# Fitting a nanobody to archaeal YciH

The surface to be covered lies on YciH, a stress response translation initiation inhibitor from Archaea. It spans strands, helices and loops, and mixes hydrophobic side chains with charged ones.

Target sequence: MEMRRFGKPTTVVEGLKMSERDLHELARKMKKGLAAGGTVKDGIILLQGDHRENAAKILVESGFSQGSIEIL

Starting nanobody: EVQLVESGGGLVQAGGSLRLFCAASGFSISDYSMAWLRQAPGKRREWVAYINTGGATLYADSVRDRFTISRDNAKNTVSLQMNSLKPEDTAIYFCAARAKRTGYYVVNLDYYDHWGQGTQVTVSS

Computed backbone of the complex, before any changes:
Amino acid sequence: MEMRRFGKPTTVVEGLKMSERDLHELARKMKKGLAAGGTVKDGIILLQGDHRENAAKILVESGFSQGSIEIL
Amino acid sequence: EVQLVESGGGLVQAGGSLRLFCAASGFSISDYSMAWLRQAPGKRREWVAYINTGGATLYADSVRDRFTISRDNAKNTVSLQMNSLKPEDTAIYFCAARAKRTGYYVVNLDYYDHWGQGTQVTVSS
């Protein structure tokens, strides 16, 4: 199902198995690199806006395997 | 066949409360992230509340501290407790489900595999 994008989408990154400290560091990197607002809650990174492709690129740049990343 | 069926909607006065329920059939919600979204007349559908398989919850700023999402995996249901309702909460409320994926997910909070038909909530002033 493809949803029309109106208004204010929210991108989330889930499935990360890392320390809270490392997760906040990654979120800070994403917010800075994407010029986006965002936060960390209970193991989930939230980013204001549709940043799916660029957030995935930042994960790869941070050492995550591209084959382990699913963009939905 | 997979179904999500919402219930509990209705007419309520501003300041009042409602509890919505979503019954899932054809799959176990234990393997699914679940959400409530809403669509007011003439408005875009917007995410309201989200709960992943591990129980982590997220809320839209407009409903934070007023709405509570809960899941009951044994009963295969998700609920939305809505307190301190305002006229701007008037909308059709949809239950939605997204299967847990392996690996890392990068996804918009409006993307789901399964959707209910919706239940109307009307808040009168």
């Amino acid at each position: 199902m493809e949803m029309r994008r109106f208004g204010k989408p929210t991108t989330v990154v889930e499935g990360l198995k890392m320390s809270e400290r490392d997760l906040h560091e990654l979120a800070r990197k994403m917010k800075k690199g994407l010029a986006a607002g965002g936060t960390v809650k209970d193991g989930i990174i939230l980013l204001q806006g549709d940043h799916r492709e660029n957030a995935a690129k930042i994960l790869v740049e941070s050492g995550f395997s591209q084959g382990s990343i699913e963009i939905l | 066949e997979v179904q999500l069926v919402e219930s509990g909607g209705g007419l309520v006065q501003a300041g009042g409360s409602l509890r919505l329920f979503c019954a899932a059939s054809g799959f176990s919600i234990s393997d699914y992230s679940m959400a409530w979204l809403r669509q007011a007349p003439g408005k875009r559908r917007e995410w309201v509340a989200y709960i992943n398989t591990g129980g982590a919850t997220l809320y839209a700023d407009s409903v934070r501290d007023r709405f509570t999402i809960s899941r009951d995996n044994a009963k295969n249901t998700v609920s939305l407790q809505m307190n301190s309702l305002k006229p701007e909460d008037t909308a059709i409320y949809f239950c939605a489900a997204r299967a847990k994926r392996t690996g890392y997910y990068v996804v918009n909070l409006d993307y789901y595999d399964h959707w209910g038909q919706g239940t109307q909530v009307t808040v009168s002033s």

All structures here are models, and every outcome is a computed estimate that no experiment has tested. Numbering is sequential along each chain and follows no antibody scheme. Substitutions always fall in the binder's variable loops, CDR1 to CDR3. Each variant is built from and compared with the working design, the best so far.

## 1. Positions 52 and 106

Problem: What follows from N to H at position 52 in CDR2 and V to R at position 106 in CDR3?

Solution: The variant is inferior by the score. Both side chains grow and one gains a positive charge, but neither design docks reliably, so contacts offer no explanation.

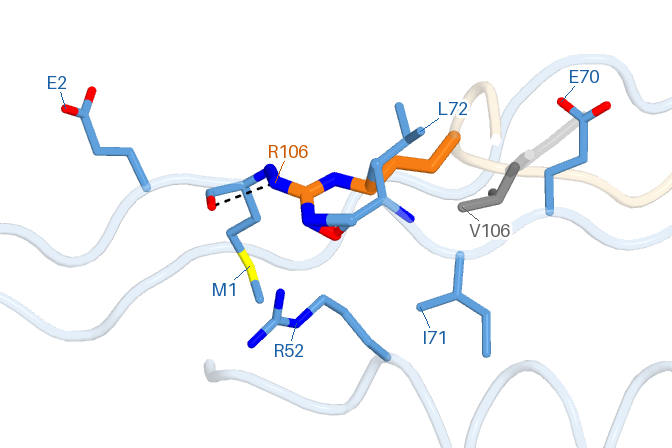
V to R at position 106 appears near target R52 and E70, with the old binder overlaid on the new pose (old side chain gray, new orange, target residues blue). Dashes in these pictures mark polar contacts in a single prediction; a bond that most other predictions lack is treated as absent in the text.

## 2. Positions 28 and 52

Problem: How about S to T at position 28 in CDR1 with N to S at position 52 in CDR2?

Solution: The pair is predicted to impair binding. Both positions stay polar and neutral, and the binder's placement remains too uncertain to suggest a cause.

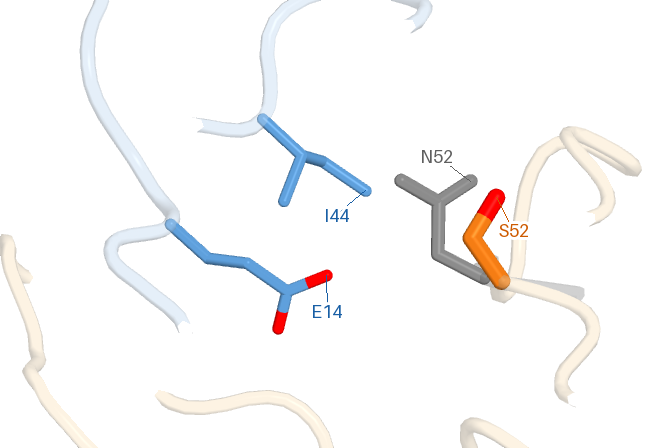
N to S at position 52 is shown with target E14 and I44.

## 3. Positions 98 and 109

Problem: What happens when CDR3 takes R to S at position 98 and L to N at position 109?

Solution: By the score, the result is inferior. A charge and a hydrophobic side chain give way to small polar groups, with no dependable interface to interpret before or after.

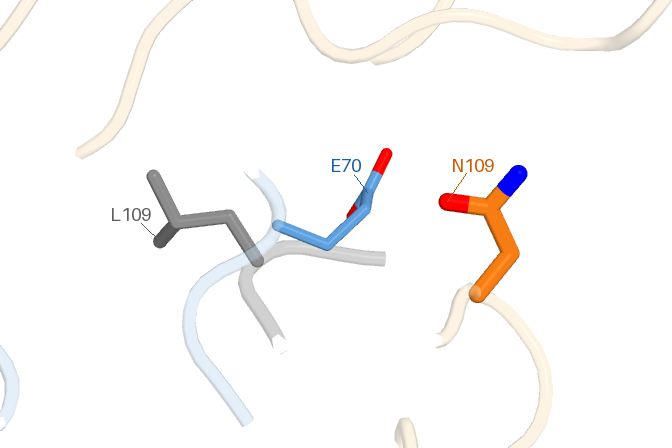
L to N at position 109 appears near target E70, with the old binder overlaid on the new pose.

## 4. Positions 109 and 110

Problem: What would you expect from L to F at position 109 and D to I at position 110, both in CDR3?

Solution: These substitutions are predicted to impair binding. Extra hydrophobic surface here yields no settled placement, and the starting sequence remains the working design.

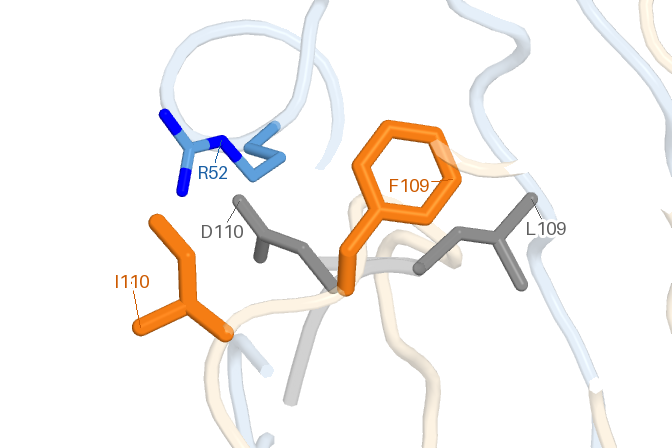
L to F at position 109 and D to I at position 110 appear near target R52, with the old binder overlaid on the new pose.

## 5. Positions 104 and 107

Problem: How does CDR3 respond to Y to I at position 104 and V to F at position 107?

Solution: The variant is far superior by the score and becomes the working design. A well-defined complex emerges. Binder I104 nestles against target L16, F64 and I69, while its backbone hydrogen-bonds to those of target S68 and E70. Binder F107 lies against target V12, E14 and L72 and pairs its backbone with V12.

The loop appears to join the target's strands while anchoring hydrophobic side chains beside them. The two substitutions arrive together, so neither earns sole credit.

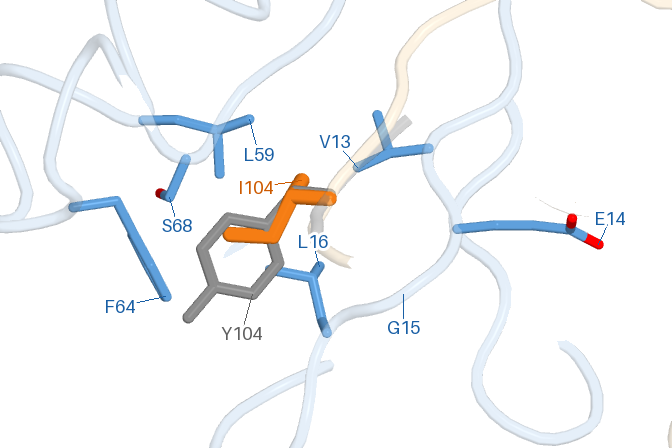
Y to I at position 104 is shown among target L16, L59, F64 and S68.

## 6. Positions 104 and 110

Problem: Where do I to T at position 104 and D to K at position 110, both in CDR3, lead?

Solution: They are predicted to impair binding greatly. Binder T104 gains a hydrogen bond to the backbone of target G15 but loses target L16, I69 and the backbone bond to S68. Binder Y111 also leaves target L72. Position 110 has no lasting contact either way, so the likelier cause is a smaller, polar residue in a hydrophobic cluster.

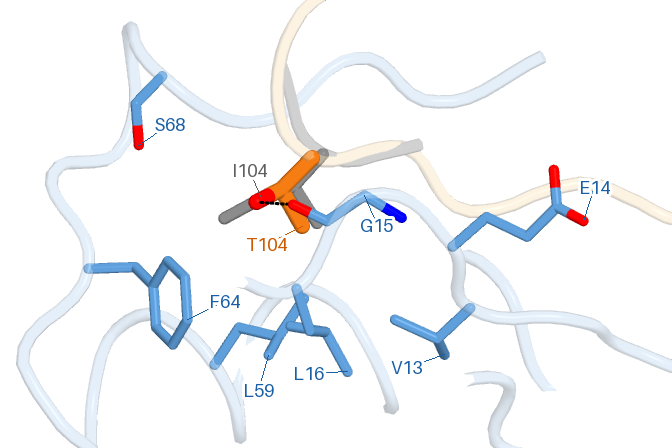
I to T at position 104 is shown with target G15, L16 and F64.

## 7. Positions 52 and 53

Problem: What comes of N to S at position 52 and T to P at position 53 in CDR2?

Solution: This variant is inferior by the score. Position 52 gives up a glancing contact with target I44, and binder Y50 no longer rests against target E14. Position 53 makes no steady contact; proline may reshape the loop, but the contacts settle little.

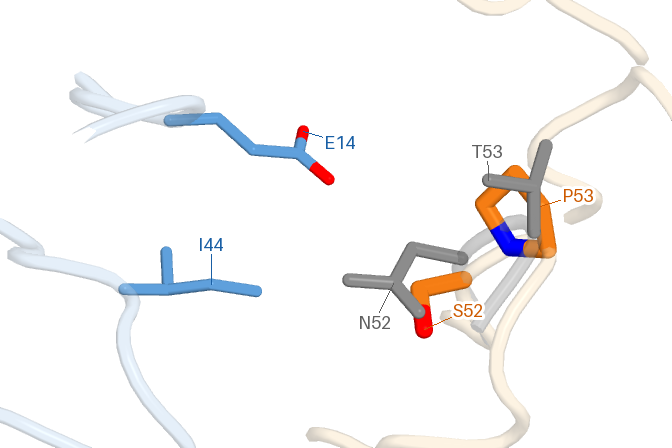
N to S at position 52 and T to P at position 53 appear with target E14 and I44.

## 8. Positions 105 and 109

Problem: What if CDR3 carries Y to F at position 105 and L to Y at position 109?

Solution: The result is far inferior by the score. Without its hydroxyl, residue 105 loses the side-chain hydrogen bond to target E14, and its packing shifts from E14 to target L72. Residue 109 trades target V12 for P9, and binder Y50 loses its packing against target E14. Either substitution could be responsible.

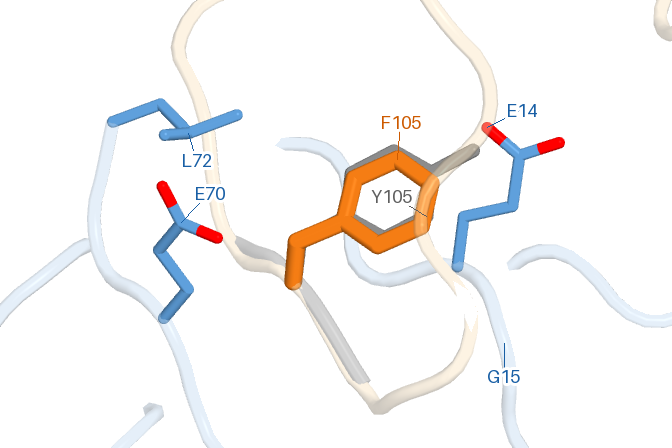
Y to F at position 105 is shown with target E14, E70 and L72.

## 9. Positions 105 and 108

Problem: How do Y to N at position 105 and N to L at position 108 fare in CDR3?

Solution: They are predicted to improve binding, and both enter the working design. Binder N108 contacts only target R52, whereas L108 also reaches target R4 and D50, plausibly using the carbon portions of these charged residues.

Binder N105 keeps the backbone bond to target E14 but sheds tyrosine's side-chain contacts. Binder Y50's packing against E14 and binder R101's salt bridge to target E70 also disappear. Leucine may outweigh these losses, though its effect is not isolated.

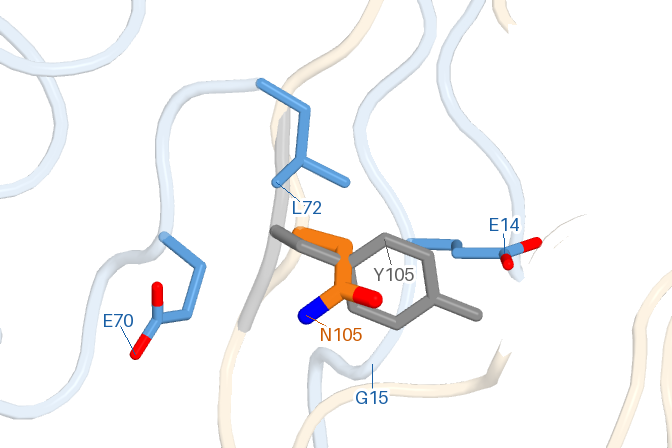
Y to N at position 105 is shown with target E14, E70 and L72.

## 10. Positions 101 and 104

Problem: What is the effect of R to W at position 101 and I to G at position 104 in CDR3?

Solution: The pair is predicted to impair binding severely. In the working design, R101 lies against target E70 and L72 while I104 engages the hydrophobic cluster; the variant cannot be placed reliably. Glycine probably removes an anchor and loosens the backbone, although tryptophan may contribute.

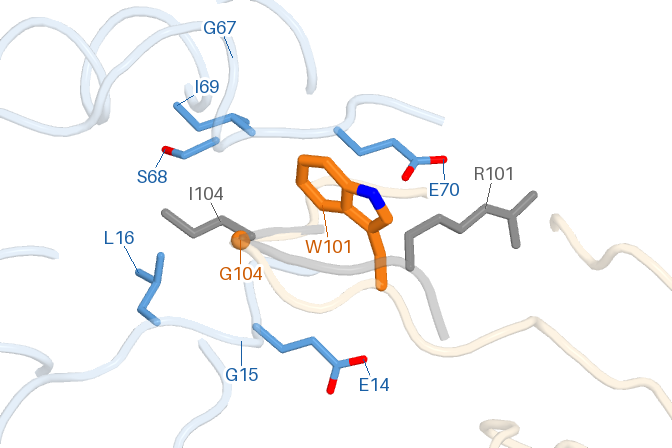
I to G at position 104 and R to W at position 101 appear with target L16, I69 and E70.

## 11. Positions 33 and 109

Problem: What about S to R at position 33 in CDR1 with L to Y at position 109 in CDR3?

Solution: By the score, the variant is inferior. Binder R33 forms a salt bridge with target E14, which serine only grazes, but binder N52 loses its hydrogen bond to that glutamate. Tyrosine at 109 again forfeits target V12, suggesting that leucine fits this strand better.

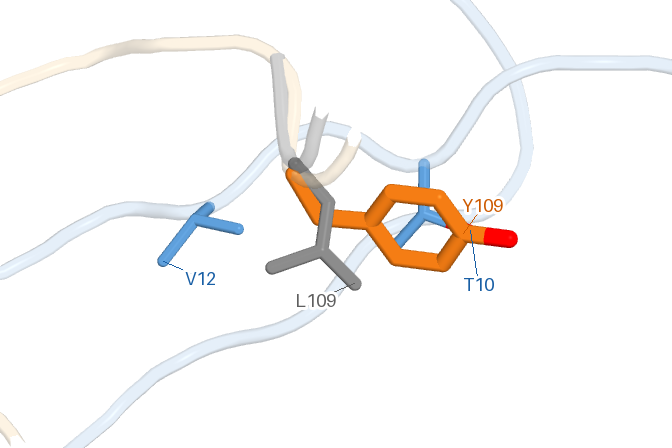
L to Y at position 109 is shown with target T10 and V12.

## 12. Positions 58 and 107

Problem: What results from L to V at position 58 in CDR2 and F to Y at position 107 in CDR3?

Solution: The substitutions are predicted to impair binding. The shorter V58 keeps target K41 and L46 but misses I44. Binder Y107 exchanges packing against target E14 for a hydrogen bond, and binder R101 exchanges packing against target E70 for a salt bridge. The new polar bonds apparently fail to repay the lost packing.

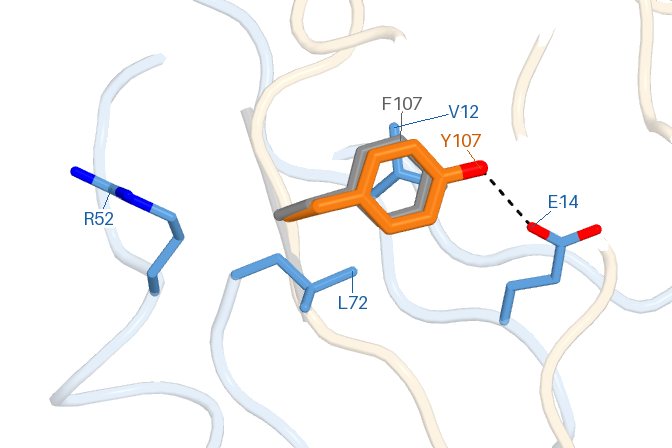
F to Y at position 107 is shown with target V12, E14 and L72.

## 13. Positions 52 and 111

Problem: How would you judge N to L at position 52 in CDR2 with Y to F at position 111 in CDR3?

Solution: The combination is inferior by the score. Binder L52 now meets target I44, and binder F111 sits more firmly against target L72. However, leucine cannot supply asparagine's hydrogen bond to target E14, and binder R101 stops packing against target E70. The buried or partly covered charge of E14 may need a polar partner.

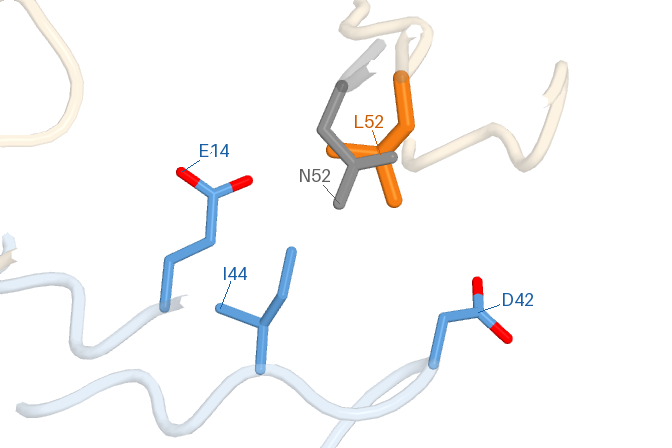
N to L at position 52 is shown with target E14, D42 and I44.

## 14. Positions 105 and 108

Problem: What do N to F at position 105 and L to E at position 108 do in CDR3?

Solution: They make the design far inferior by the score. Binder F105 adds packing against target E14 and E70. Binder E108 forms a salt bridge with target R52 but also approaches the negative target D50. Repulsion and the cost of stripping water from a charge may overwhelm the gains.

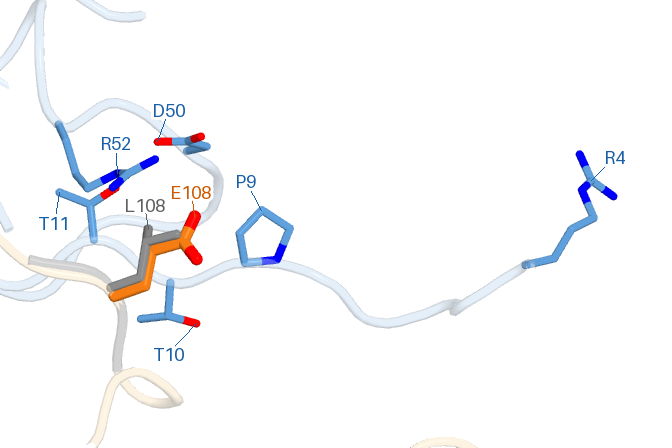
L to E at position 108 is shown with target R4, D50 and R52.

## 15. Positions 105 and 108

Problem: And if N to F at position 105 comes with L to G at position 108?

Solution: This pair is predicted to impair binding, though less sharply. Binder F105 makes the same contacts as in the previous variant, while G108 only brushes the target, losing leucine's packing against target R4, D50 and R52. Since both variants share F105, glutamate at 108 appears costlier than no side chain at all.

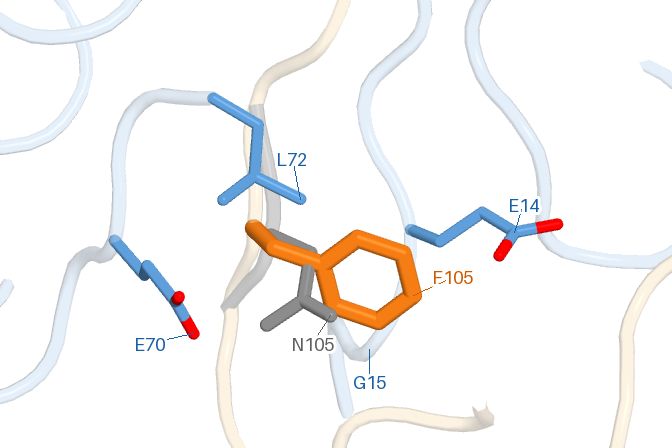
N to F at position 105 is shown with target E14, E70 and L72.

## 16. Positions 58 and 106

Problem: What follows from L to Y at position 58 in CDR2 and V to K at position 106 in CDR3?

Solution: The variant is far inferior by the score, and its placement becomes uncertain. In the working design, V106 contacts target V13 and R52 and pairs its backbone with target E70 and L72. A long, positive lysine probably suits this spot poorly, though tyrosine could also disturb binder L58's seat on target K41, I44 and L46.

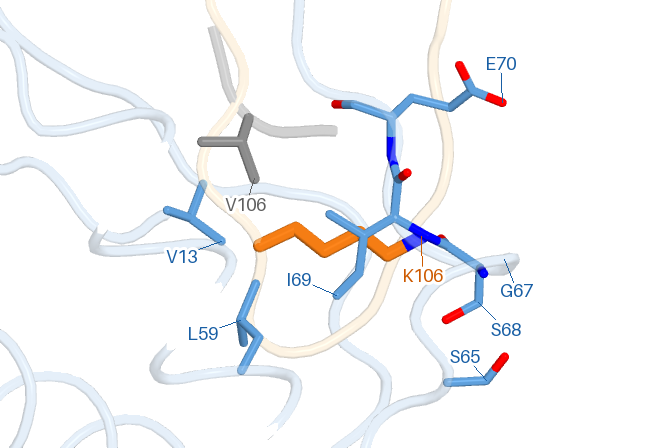
V to K at position 106 appears near target V13, L59 and I69, with the variant overlaid on the earlier design's pose.

## 17. Positions 102 and 106

Problem: How does CDR3 take T to P at position 102 and V to I at position 106?

Solution: The pair is predicted to improve binding and joins the working design. With one more carbon, I106 retains valine's contacts and adds target A56 and I69, while binder I104 gains target L59. Proline, like threonine, only skims target S68 and E70. Fuller hydrophobic packing is a plausible cause, although proline may also stiffen the loop.

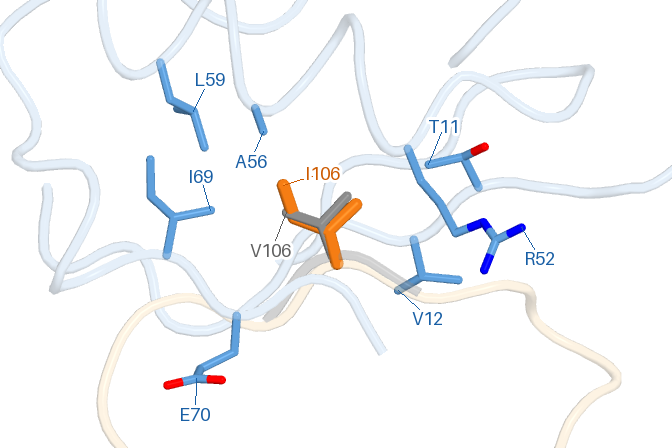
V to I at position 106 is shown with target R52, A56, L59 and I69.

## 18. Positions 106 and 108

Problem: What happens with I to V at position 106 and L to D at position 108 in CDR3?

Solution: The result is inferior by the score. The contacts with target A56, I69 and L59 just gained disappear although binder P102 remains, which supports linking them to isoleucine. Binder D108 makes only faint contacts in place of leucine's packing against target D50 and R52. New hydrogen bonds from binder T57 to target K41 evidently do not compensate.

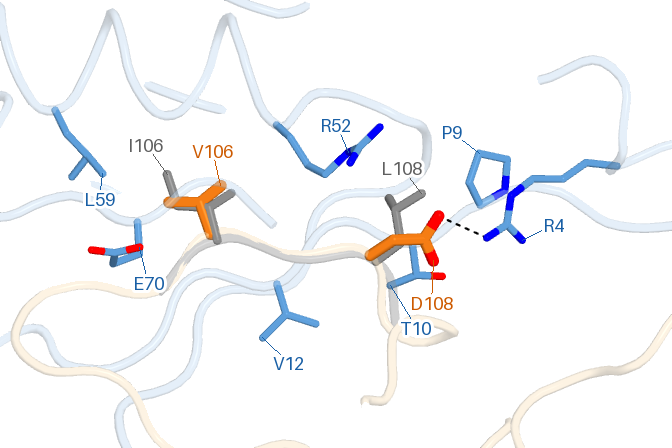
I to V at position 106 and L to D at position 108 appear with target T10, R52 and L59.

## What this target wants

The best design is variant 17, far superior to the start by the score. It carries the new residues P102, I104, N105, I106, F107 and L108, all in CDR3, and its interface is modeled with confidence.

Final sequence: EVQLVESGGGLVQAGGSLRLFCAASGFSISDYSMAWLRQAPGKRREWVAYINTGGATLYADSVRDRFTISRDNAKNTVSLQMNSLKPEDTAIYFCAARAKRPGINIFLLDYYDHWGQGTQVTVSS

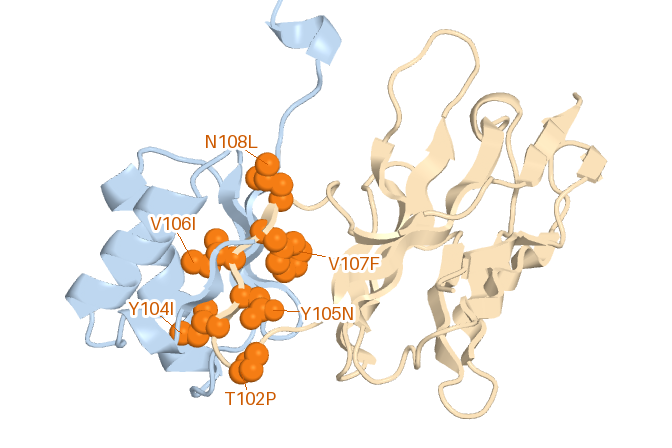
The whole final complex shows the target in pale blue and the binder in pale orange, with side chains that differ from the start as orange spheres.

The predictions favor a CDR3 whose residues 104 to 109 form backbone hydrogen bonds with target T10, V12 and E14 along one stretch and S68, E70 and L72 along another. Isoleucines at 104 and 106 suit the hydrophobic cluster around target V13, L16, L59, F64 and I69. Phenylalanine at 107 covers target V12 and L72, leucine at 108 lies against target D50 and R52, and leucine at 109 meets target T10 and V12. Position 105 can do without an aromatic ring.

In CDR2, the models favor leucine at 58 against target K41, I44 and L46, and asparagine at 52, which joins binder Y50 in hydrogen-bonding to target E14. The binder's framework R44 adds bonds to the backbone of target R5 and F6.

Although substitutions come in pairs and individual blame is an inference, the predictions disfavor glycine or threonine at 104, positive charge at 106, acids or glycine at 108, and aromatic rings at 109. They also caution against gaining a salt bridge at the expense of established packing or hydrogen bonds.